# Side-chain swaps in a nanobody designed against RecX

The starting design is a nanobody of 118 residues, modelled with all three of its binding loops, CDR1 to CDR3, against a largely helical surface of the regulatory protein RecX.

Target sequence: MKITSITPQQRTEGRYSVYVDGEFALGVGEDELVRLGLYTGQELTGDQLERARAEAEFSKAYQRVVNYISIRPRSEREITDYMRRKSYSVETARAVLDKVKRLQLVDDQAFARSWVEWRQSTTPRSRYQLQQELGQKGVDEETIEEALSGIDENEQVHVARALIDKKGHRYSSRQKLMSYLSRQGFTYDTIQKALDEEAE

Starting design: QVQLQESGGGLVQAGGSLRLSCAASGYTFIFYPMGWYRQAPGKEREFVAAINIVGRTNYADSVKGRFTISRDNAKNTVYLQMNSLKPEDTAVYYCAAREPFDGEYDYWGQGTQVTVSS

Computed backbone of the complex, before any changes:
Amino acid sequence: MKITSITPQQRTEGRYSVYVDGEFALGVGEDELVRLGLYTGQELTGDQLERARAEAEFSKAYQRVVNYISIRPRSEREITDYMRRKSYSVETARAVLDKVKRLQLVDDQAFARSWVEWRQSTTPRSRYQLQQELGQKGVDEETIEEALSGIDENEQVHVARALIDKKGHRYSSRQKLMSYLSRQGFTYDTIQKALDEEAE
Amino acid sequence: QVQLQESGGGLVQAGGSLRLSCAASGYTFIFYPMGWYRQAPGKEREFVAAINIVGRTNYADSVKGRFTISRDNAKNTVYLQMNSLKPEDTAVYYCAAREPFDGEYDYWGQGTQVTVSS
């Protein structure tokens, strides 16, 4: 097989289309052209072409995942779900995930701890709500429990009290308010302490 | 609870170099975008440099080519290497961190004085 042309892509600066035997074979960036040693007139085996395609896929997937992380921290599951939605191969997904983990761009322990710190500094949650949110992000139970280890009863009473102050006026009875707080995941003991200190 | 502590400021002659450090504590440093700002007497606080959680950097035009921001995640520290210093660089330099998940609140250090003499 022979590379018959390498042409700039019109809509994507710095990207090229590589044609093999007159037909489109793969898209690459300028750095990939140099690194892979691709040039017009080059002879390729089928194996060499498939390796070039796999390397091009990895480079594209890695760039997109790094951009995804640059917006905000991501859990490991968020990264694997992202790559699945983009239909990258299993081999590419594993290689990209391994790389971003080695670079410490993804770390579920750090993610869970940051999530709890962020939530409790902005819109405080019950311990149960935090557990549910982190579980939805795919963080395992041991990691979640470690991240929640600093959440004690006094902190939870303060969180419940603040929620009563903010939304308590919406409820016509103590029983309805207690039911709401129970649905938010506070324990009965926490709810009682928050309401008793409120009434005083 | 994010706490930031700057160090490395001082008096230096024009053309000299200085390296600022900012030690972070009380949070998960690797997920905080970090930056340096400065405020000269009688002026508004202005952006100098930033580094995001994937290591990408951004600089004010006035310092490009002279200043380099870097981070060491193992030490929870961000650095500002300042070369070819000018009297116009004289200011209090502040380390800043952004919230990792919504970015609407910056944390600030107490600042470190940099004075560049002629």
């Amino acid at each position: 097989m022979k590379i018959t042309s390498i042409t700039p892509q019109q809509r994507t600066e710095g990207r090229y289309s590589v044609y093999v035997d007159g037909e489109f074979a793969l898209g690459v960036g300028e750095d990939e052209l140099v690194r892979l040693g691709l040039y017009t007139g080059q002879e390729l085996t089928g194996d060499q072409l498939e390796r070039a395609r796999a390397e091009a896929e990895f480079s594209k997937a890695y760039q997109r995942v790094v951009n995804y992380i640059s917006i905000r921290p991501r859990s490991e599951r968020e990264i694997t779900d992202y790559m699945r939605r983009k239909s990258y191969s299993v081999e590419t997904a594993r290689a990209v995930l391994d790389k971003v983990k080695r670079l410490q761009l993804v770390d579920d322990q750090a993610f869970a701890r940051s999530w709890v710190e962020w939530r409790q500094s902005t819109t405080p949650r019950s311990r149960y709500q935090l557990q549910q949110e982190l579980g939805q992000k795919g963080v395992d139970e041991e990691t979640i429990e470690e991240a929640l280890s600093g959440i004690d009863e006094n902190e939870q009473v303060h969180v419940a009290r603040a929620l009563i102050d903010k939304k308590g006026h919406r409820y016509s009875s103590r029983q309805k308010l207690m039911s709401y707080l129970s649905r938010q995941g506070f324990t009965y003991d926490t709810i009682q302490k928050a309401l008793d200190e409120e009434a005083e | 609870q994010v706490q930031l502590q700057e160090s490395g400021g001082g008096l230096v002659q024009a053309g000299g170099s200085l390296r600022l450090s900012c030690a972070a504590s009380g949070y998960t440093f690797i997920f905080y975008p970090m930056g340096w700002y400065r405020q000269a007497p009688g002026k508004e606080r202005e952006f100098v440099a930033a580094i995001n959680i994937v290591g990408r950097t951004n600089y004010a035009d006035s310092v490009k080519g002279r200043f380099t921001i870097s981070r060491d995640n193992a030490k929870n520290t961000v650095y500002l290497q300042m070369n070819s210093l000018k009297p116009e660089d004289t200011a209090v330099y502040y380390c800043a961190a952004r919230e990792p998940f919504d970015g609407e609140y910056d944390y600030w250090g107490q600042g470190t004085q940099v004075t560049v003499s002629s």

Residues are numbered sequentially along each chain, rather than by an antibody convention. At the centre of the site is the target's loop residue P73, surrounded by the binder's F31, I53, P100 and F101. On one side, CDR2 meets the target helix carrying V66, N67, I69 and S70. On the other, CDR1 and CDR3 lie along the helical stretch from A110 to T122.

All structures and outcomes here are computed, and none has been confirmed by experiment. Each round applies one or two swaps to the binder that is the running best.

## Round 1: F101M

The binder's F101, in CDR3, rests among the target's P73, F111, S114, W115 and W118. The F101M variant is predicted to bind far less avidly than the running best, and is dropped. It has no reliable placement on the target, so its contacts are unknown. A flexible methionine probably cannot replace a flat ring in these aromatic surroundings.

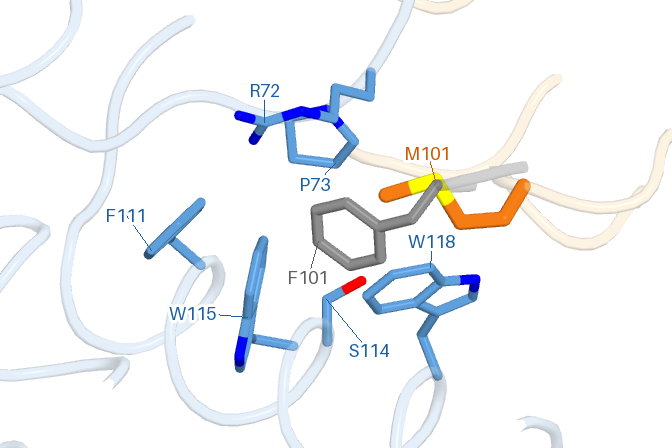
F101M beside P73, F111, W115 and W118, with the old side chain gray, the new one orange and the target's residues blue. The close-ups each come from a single predicted structure, whose polar contacts are dashed; the description keeps to bonds found in a majority of the models.

## Round 2: F31M

In CDR1, F31 touches the target's P73, A110 and F111. With F31M, computed binding comes out about equal to that of the running best, so F31 stays. Methionine keeps those partners and adds D107 and S114, while the binder's I30 reaches target D107 and its Q1 and Y32 form hydrogen bonds to target E117. A long nonpolar chain apparently serves here as well as a ring.

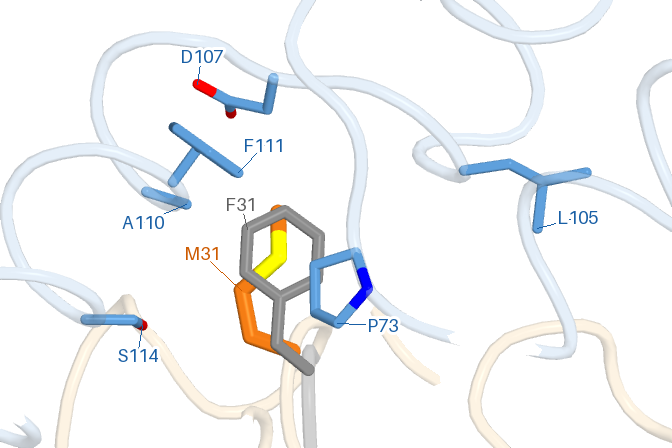
F31M among the target's P73, D107, A110, F111 and S114.

## Round 3: I53K

The binder's I53, in CDR2, leans against the target's I69 and P73. The predicted affinity of the I53K variant is far lower than that of the running best, and the swap is discarded. No dependable pose emerges, plausibly because a charged lysine is costly to bury against nonpolar residues.

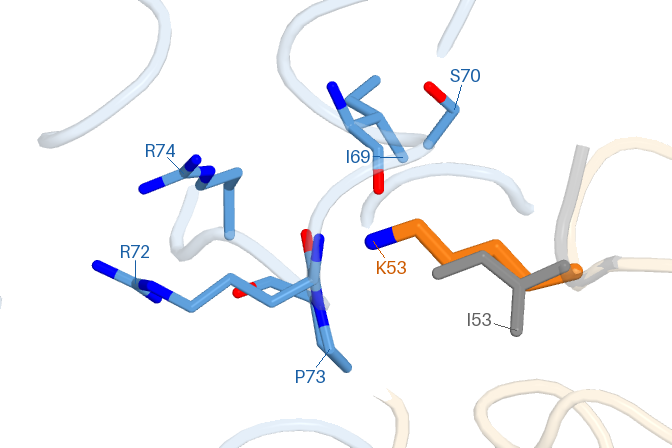
I53K laid onto the earlier design's pose, near the target's I69, R72, P73 and R74.

## Round 4: N58K and R98L

Neither N58 in CDR2 nor R98 in CDR3 touches the target consistently. The variant with N58K and R98L is expected to bind far less avidly than the running best, and neither swap is kept. The complex cannot be modelled with confidence, and the contacts do not explain why. Either residue might support the shape of the loops.

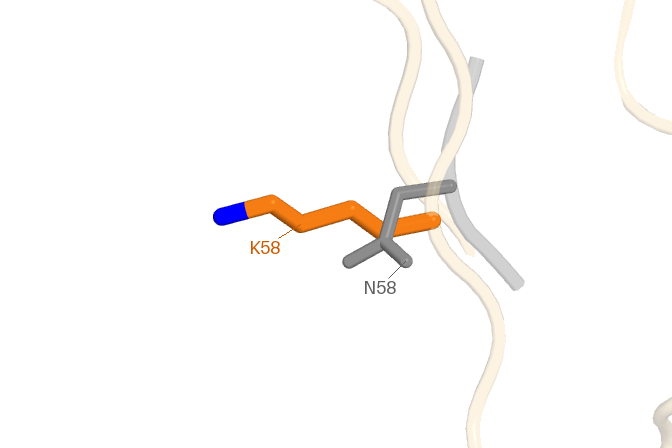
N58K, with no target residue close enough to be drawn.

## Round 5: Y107R

The binder's Y107, at the end of CDR3, has no lasting contact with the target. With Y107R, modelled binding comes out about level with the running best, which stands. Arginine also finds no steady partner. The binder's F101 gains contact with target R72, and its D102 loses a hydrogen bond to target W118, with no evident net effect.

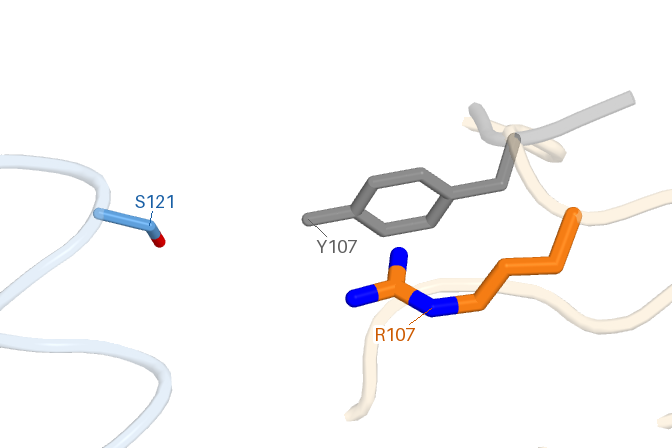
Y107R near the target's S121.

## Round 6: T28W and F101I

In CDR1, T28 touches the target's S114, which also borders the aromatic patch under the binder's F101. With T28W and F101I together, predicted affinity falls far below that of the running best, and both are dropped. The variant's position on the target is uncertain. Round 1 makes the lost ring a likely cause, although the bulky tryptophan may contribute.

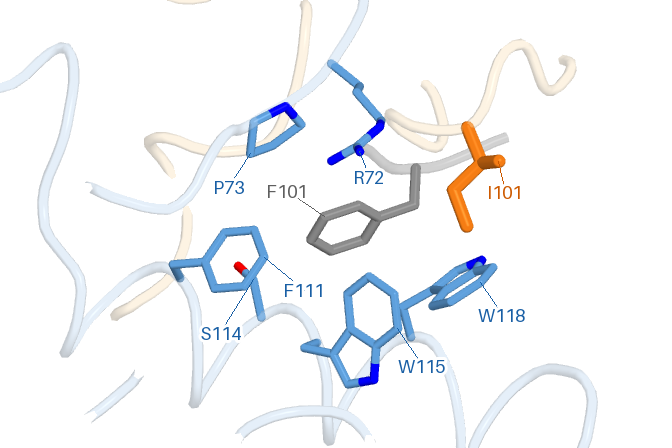
F101I laid onto the earlier design's pose, among the target's P73, F111, W115 and W118.

## Round 7: Y27L

The binder's Y27, in CDR1, only grazes the target's E117. The Y27L variant is predicted to bind more avidly than the running best, and takes its place. Leucine likewise just brushes E117, but hydrogen bonds appear elsewhere: from the binder's T28 backbone and Y32 to target E117, and from its E99 to target S121. The benefit seems indirect, as though the smaller side chain lets the loops settle against the helix.

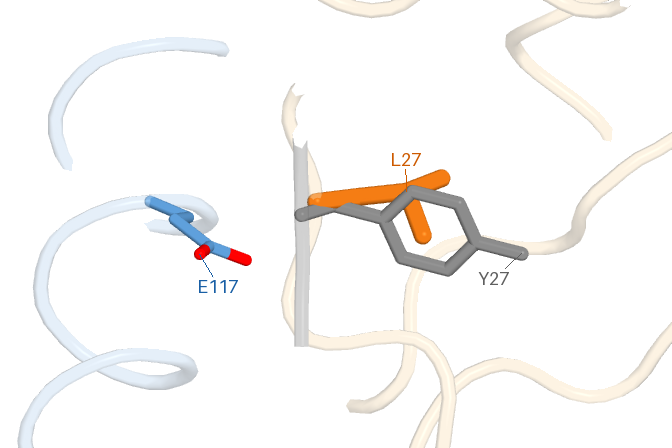
Y27L beside the target's E117.

## Round 8: R98I and F101W

The binder's R98 has no regular target partner, while F101 now touches the target's R72 as well as P73, F111, S114, W115 and W118. With R98I and F101W, computed binding comes out far weaker than for the running best, and the pair is discarded.

Tryptophan keeps these contacts except R72 and forms hydrogen bonds to S114, while I98 remains unengaged. However, the binder's Y32 and E99 lose their hydrogen bonds, and its I53 leaves target P73. The larger ring may displace the surrounding loops, or R98 may matter structurally, since it was also replaced in round 4.

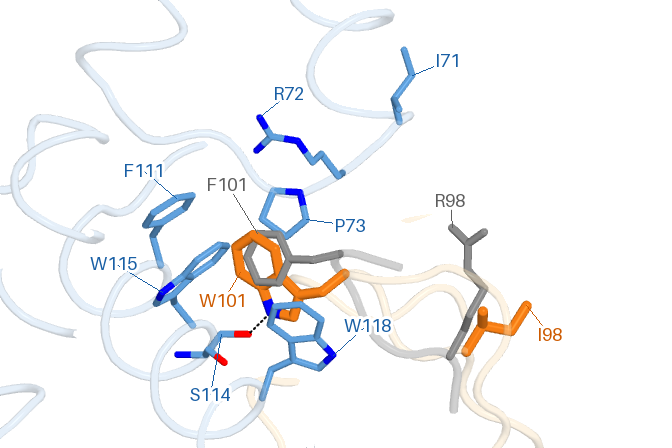
F101W and R98I, with the target's P73, F111, S114, W115 and W118.

## Round 9: P100E

In CDR3, P100 lies against the target's P73. The P100E variant's predicted affinity is far lower than that of the running best, so proline stays. No trustworthy arrangement of the complex is found. Glutamate probably both loosens the loop and brings a charge into the nonpolar centre.

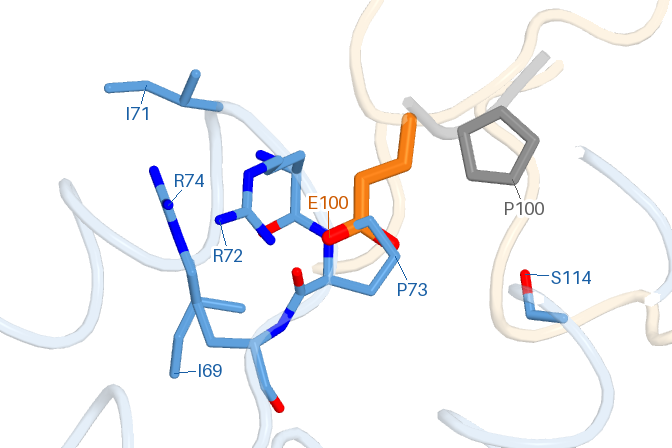
P100E laid onto the earlier design's pose, near the target's R72, P73 and R74.

## Round 10: F31L

The binder's F31 now contacts the target's P73, A110, F111 and S114. The F31L variant is expected to bind less avidly than the running best, and is set aside. Leucine holds P73 and A110 but loses F111 and S114, and a new hydrogen bond from the binder's F101 backbone to target W118 does not compensate. Leucine seems to lack the reach of phenylalanine or methionine.

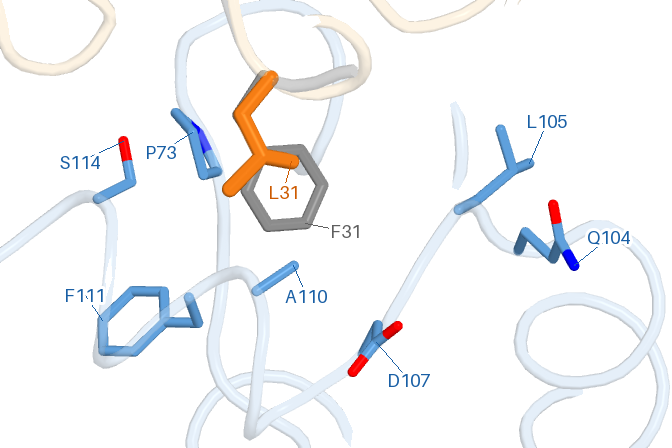
F31L with the target's P73, A110, F111 and S114.

## Round 11: F31Y

F31Y adds a hydroxyl to the same ring, between the target's P73, A110, F111 and S114. Modelled binding comes out far weaker than for the running best, and F31 is retained. Tyrosine preserves those contacts and forms a hydrogen bond to the backbone of target D107, but the binder's T28 leaves target S114 and its Y32 loses the bond to E117. Accommodating the hydroxyl may shift CDR1 at a cost greater than the new bond repays.

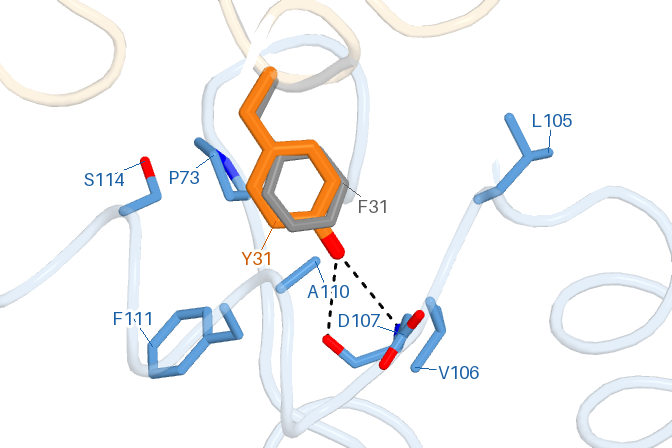
F31Y with the target's P73, D107, A110, F111 and S114.

## Round 12: E99Y

In CDR3, E99 touches the target's W118 and forms a hydrogen bond to S121. The E99Y variant's predicted affinity is higher than that of the running best, and the swap is carried forward with Y27L. Tyrosine gives up the hydrogen bond and lies across the target's W118, S121 and T122, while the binder's F31 gains contact with target L105. A broad ring probably covers this end of the helix better than a carboxylate does.

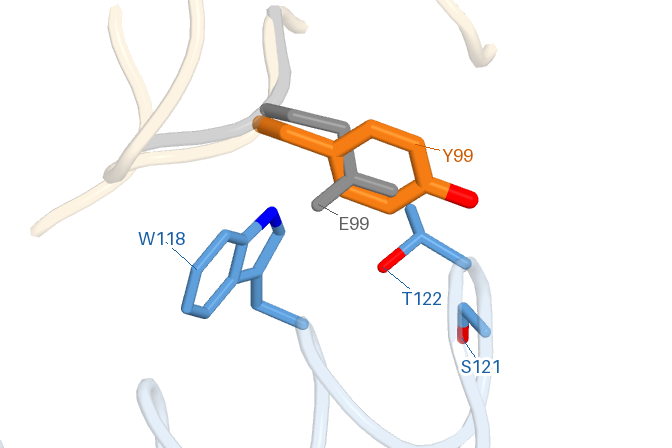
E99Y beside the target's W118, S121 and T122.

## Round 13: F31T and P100T

The binder's F31 and P100 both touch the target's P73, and F31 also meets L105, A110, F111 and S114. The variant with F31T and P100T is predicted to bind far less avidly than the running best, and is dropped. T31 loses L105 and F111, T100 merely skims target R72, and the binder's Y99 leaves target S121 and T122. Small polar residues seem to underfill the centre, though the two effects cannot be separated.

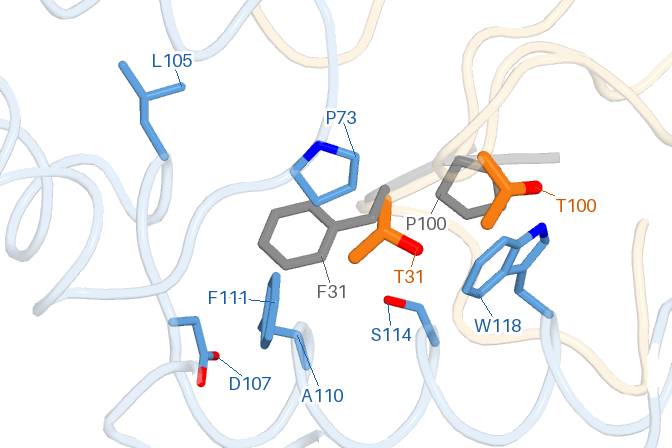
F31T and P100T, with the target's P73, L105, A110, F111 and S114.

## Round 14: I53L and R56N

In CDR2, I53 contacts the target's I69 and P73, and R56 forms a hydrogen bond to target N67. With I53L and R56N, computed binding comes out weaker than for the running best, and neither is kept. Leucine retains the old contacts and adds target S70, whereas asparagine loses N67 and scarcely reaches S70. The missing hydrogen bond is a plausible cause, but neither swap is tested alone.

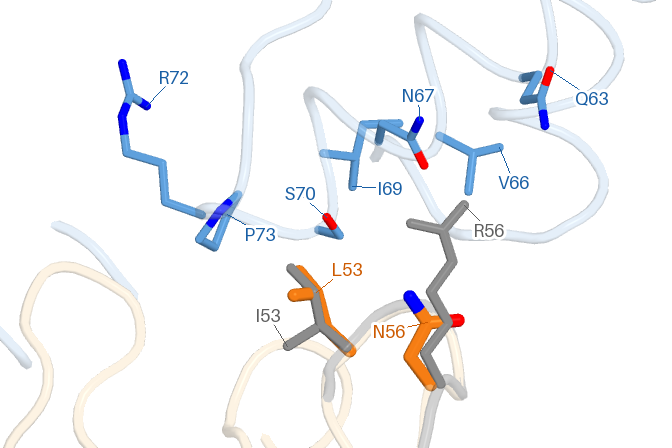
I53L and R56N, with the target's N67, I69, S70 and P73.

## Round 15: I30R

The binder's I30, in CDR1, rests against the target's A110. The I30R variant's predicted affinity is about the same as that of the running best, which remains in place. Arginine exchanges that contact for a salt bridge with target D107. The ion pair may do little more than repay the lost nonpolar contact.

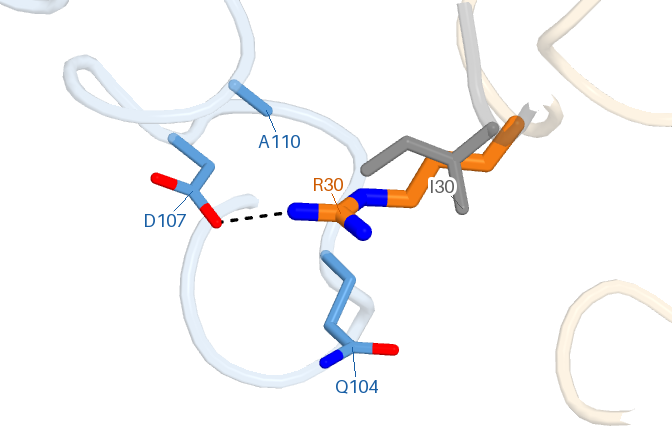
I30R near the target's Q104, D107 and A110.

## Round 16: I30R and D106G

Here I30R, which replaces the residue touching target A110, is paired with D106G, at a CDR3 position with no persistent target contact. The variant is expected to bind more avidly than the running best, and both swaps are adopted.

R30 again forms a salt bridge with target D107, though now near the like charge of target R113. G106 has no steady partner, and the binder's F31 loses target L105. Comparison with round 15 points to D106G as the difference, at least when R30 is present. The contacts do not explain the gain, which might reflect a freer CDR3 backbone or the removal of a negative charge.

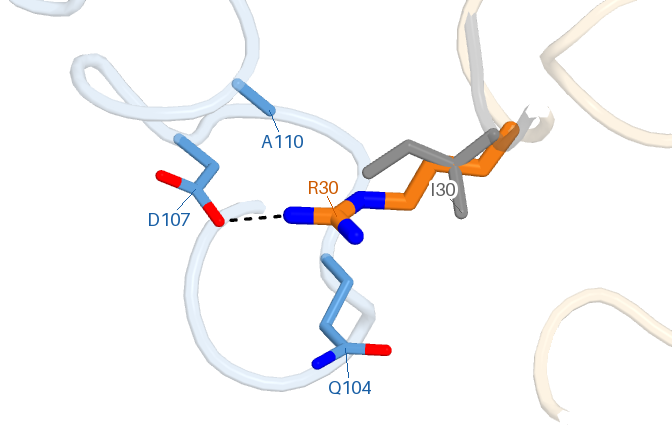
I30R with the target's Q104, D107 and A110.

## Round 17: D102S

In CDR3, D102 sits against the target's W118 and forms a hydrogen bond to it. With D102S, modelled binding comes out about equal to that of the running best, so D102 stays. Serine preserves both interactions, suggesting that a small polar side chain suffices without the charge.

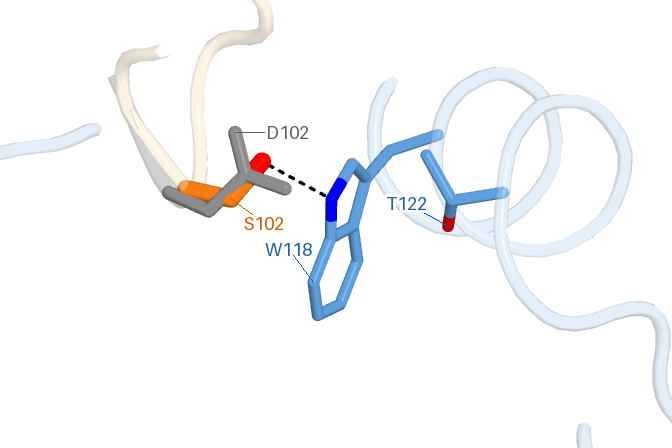
D102S beside the target's W118 and T122.

## The design with Y27L, I30R, E99Y and D106G

The best design overall comes from round 16. It is predicted to bind far better than the starting design, and its interface is modelled with confidence.

Final design: QVQLQESGGGLVQAGGSLRLSCAASGLTFRFYPMGWYRQAPGKEREFVAAINIVGRTNYADSVKGRFTISRDNAKNTVYLQMNSLKPEDTAVYYCAARYPFDGEYGYWGQGTQVTVSS

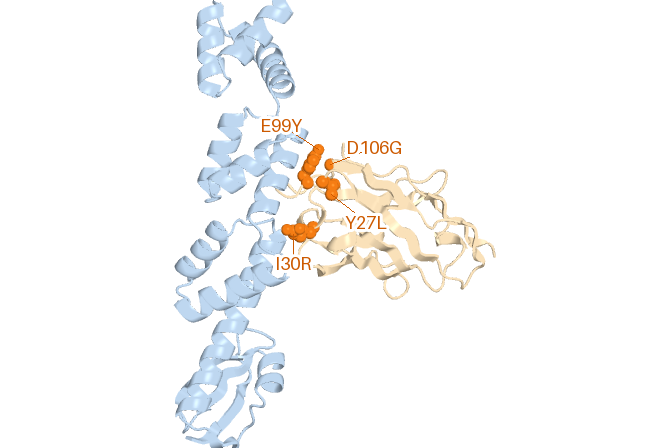
The whole final complex, with the target pale blue, the binder pale orange and the side chains that differ from the start as orange spheres.

## What RecX wants from a binder

The predictions favor a closely fitted nonpolar centre around the target's P73, F111 and W115, supplied by binder positions 31, 53, 100 and 101. Phenylalanine is preferred at 101, where every variant with a replacement fares far worse, although only methionine is tested alone. Position 31 suits phenylalanine or methionine, with leucine worse and tyrosine far worse. Isoleucine at 53 and proline at 100 are best retained, and the charged replacements tried there are among the most damaging swaps.

Around this centre, the predictions favor tyrosine at binder position 99, over the target's W118, S121 and T122, and leucine at 27, which accompanies hydrogen bonding from CDR1 to target E117. Arginine at 30, facing target D107, is favored in combination with glycine at 106. The binder's R56 is probably worth keeping for its bond to target N67, whereas its position 102 tolerates serine and 107 tolerates arginine.

The changes to avoid are those that shrink the central side chains or make them polar, even when a new hydrogen bond results. The binder's R98 also deserves caution despite having no steady target contact, since both paired swaps that remove it are predicted to bind far more weakly.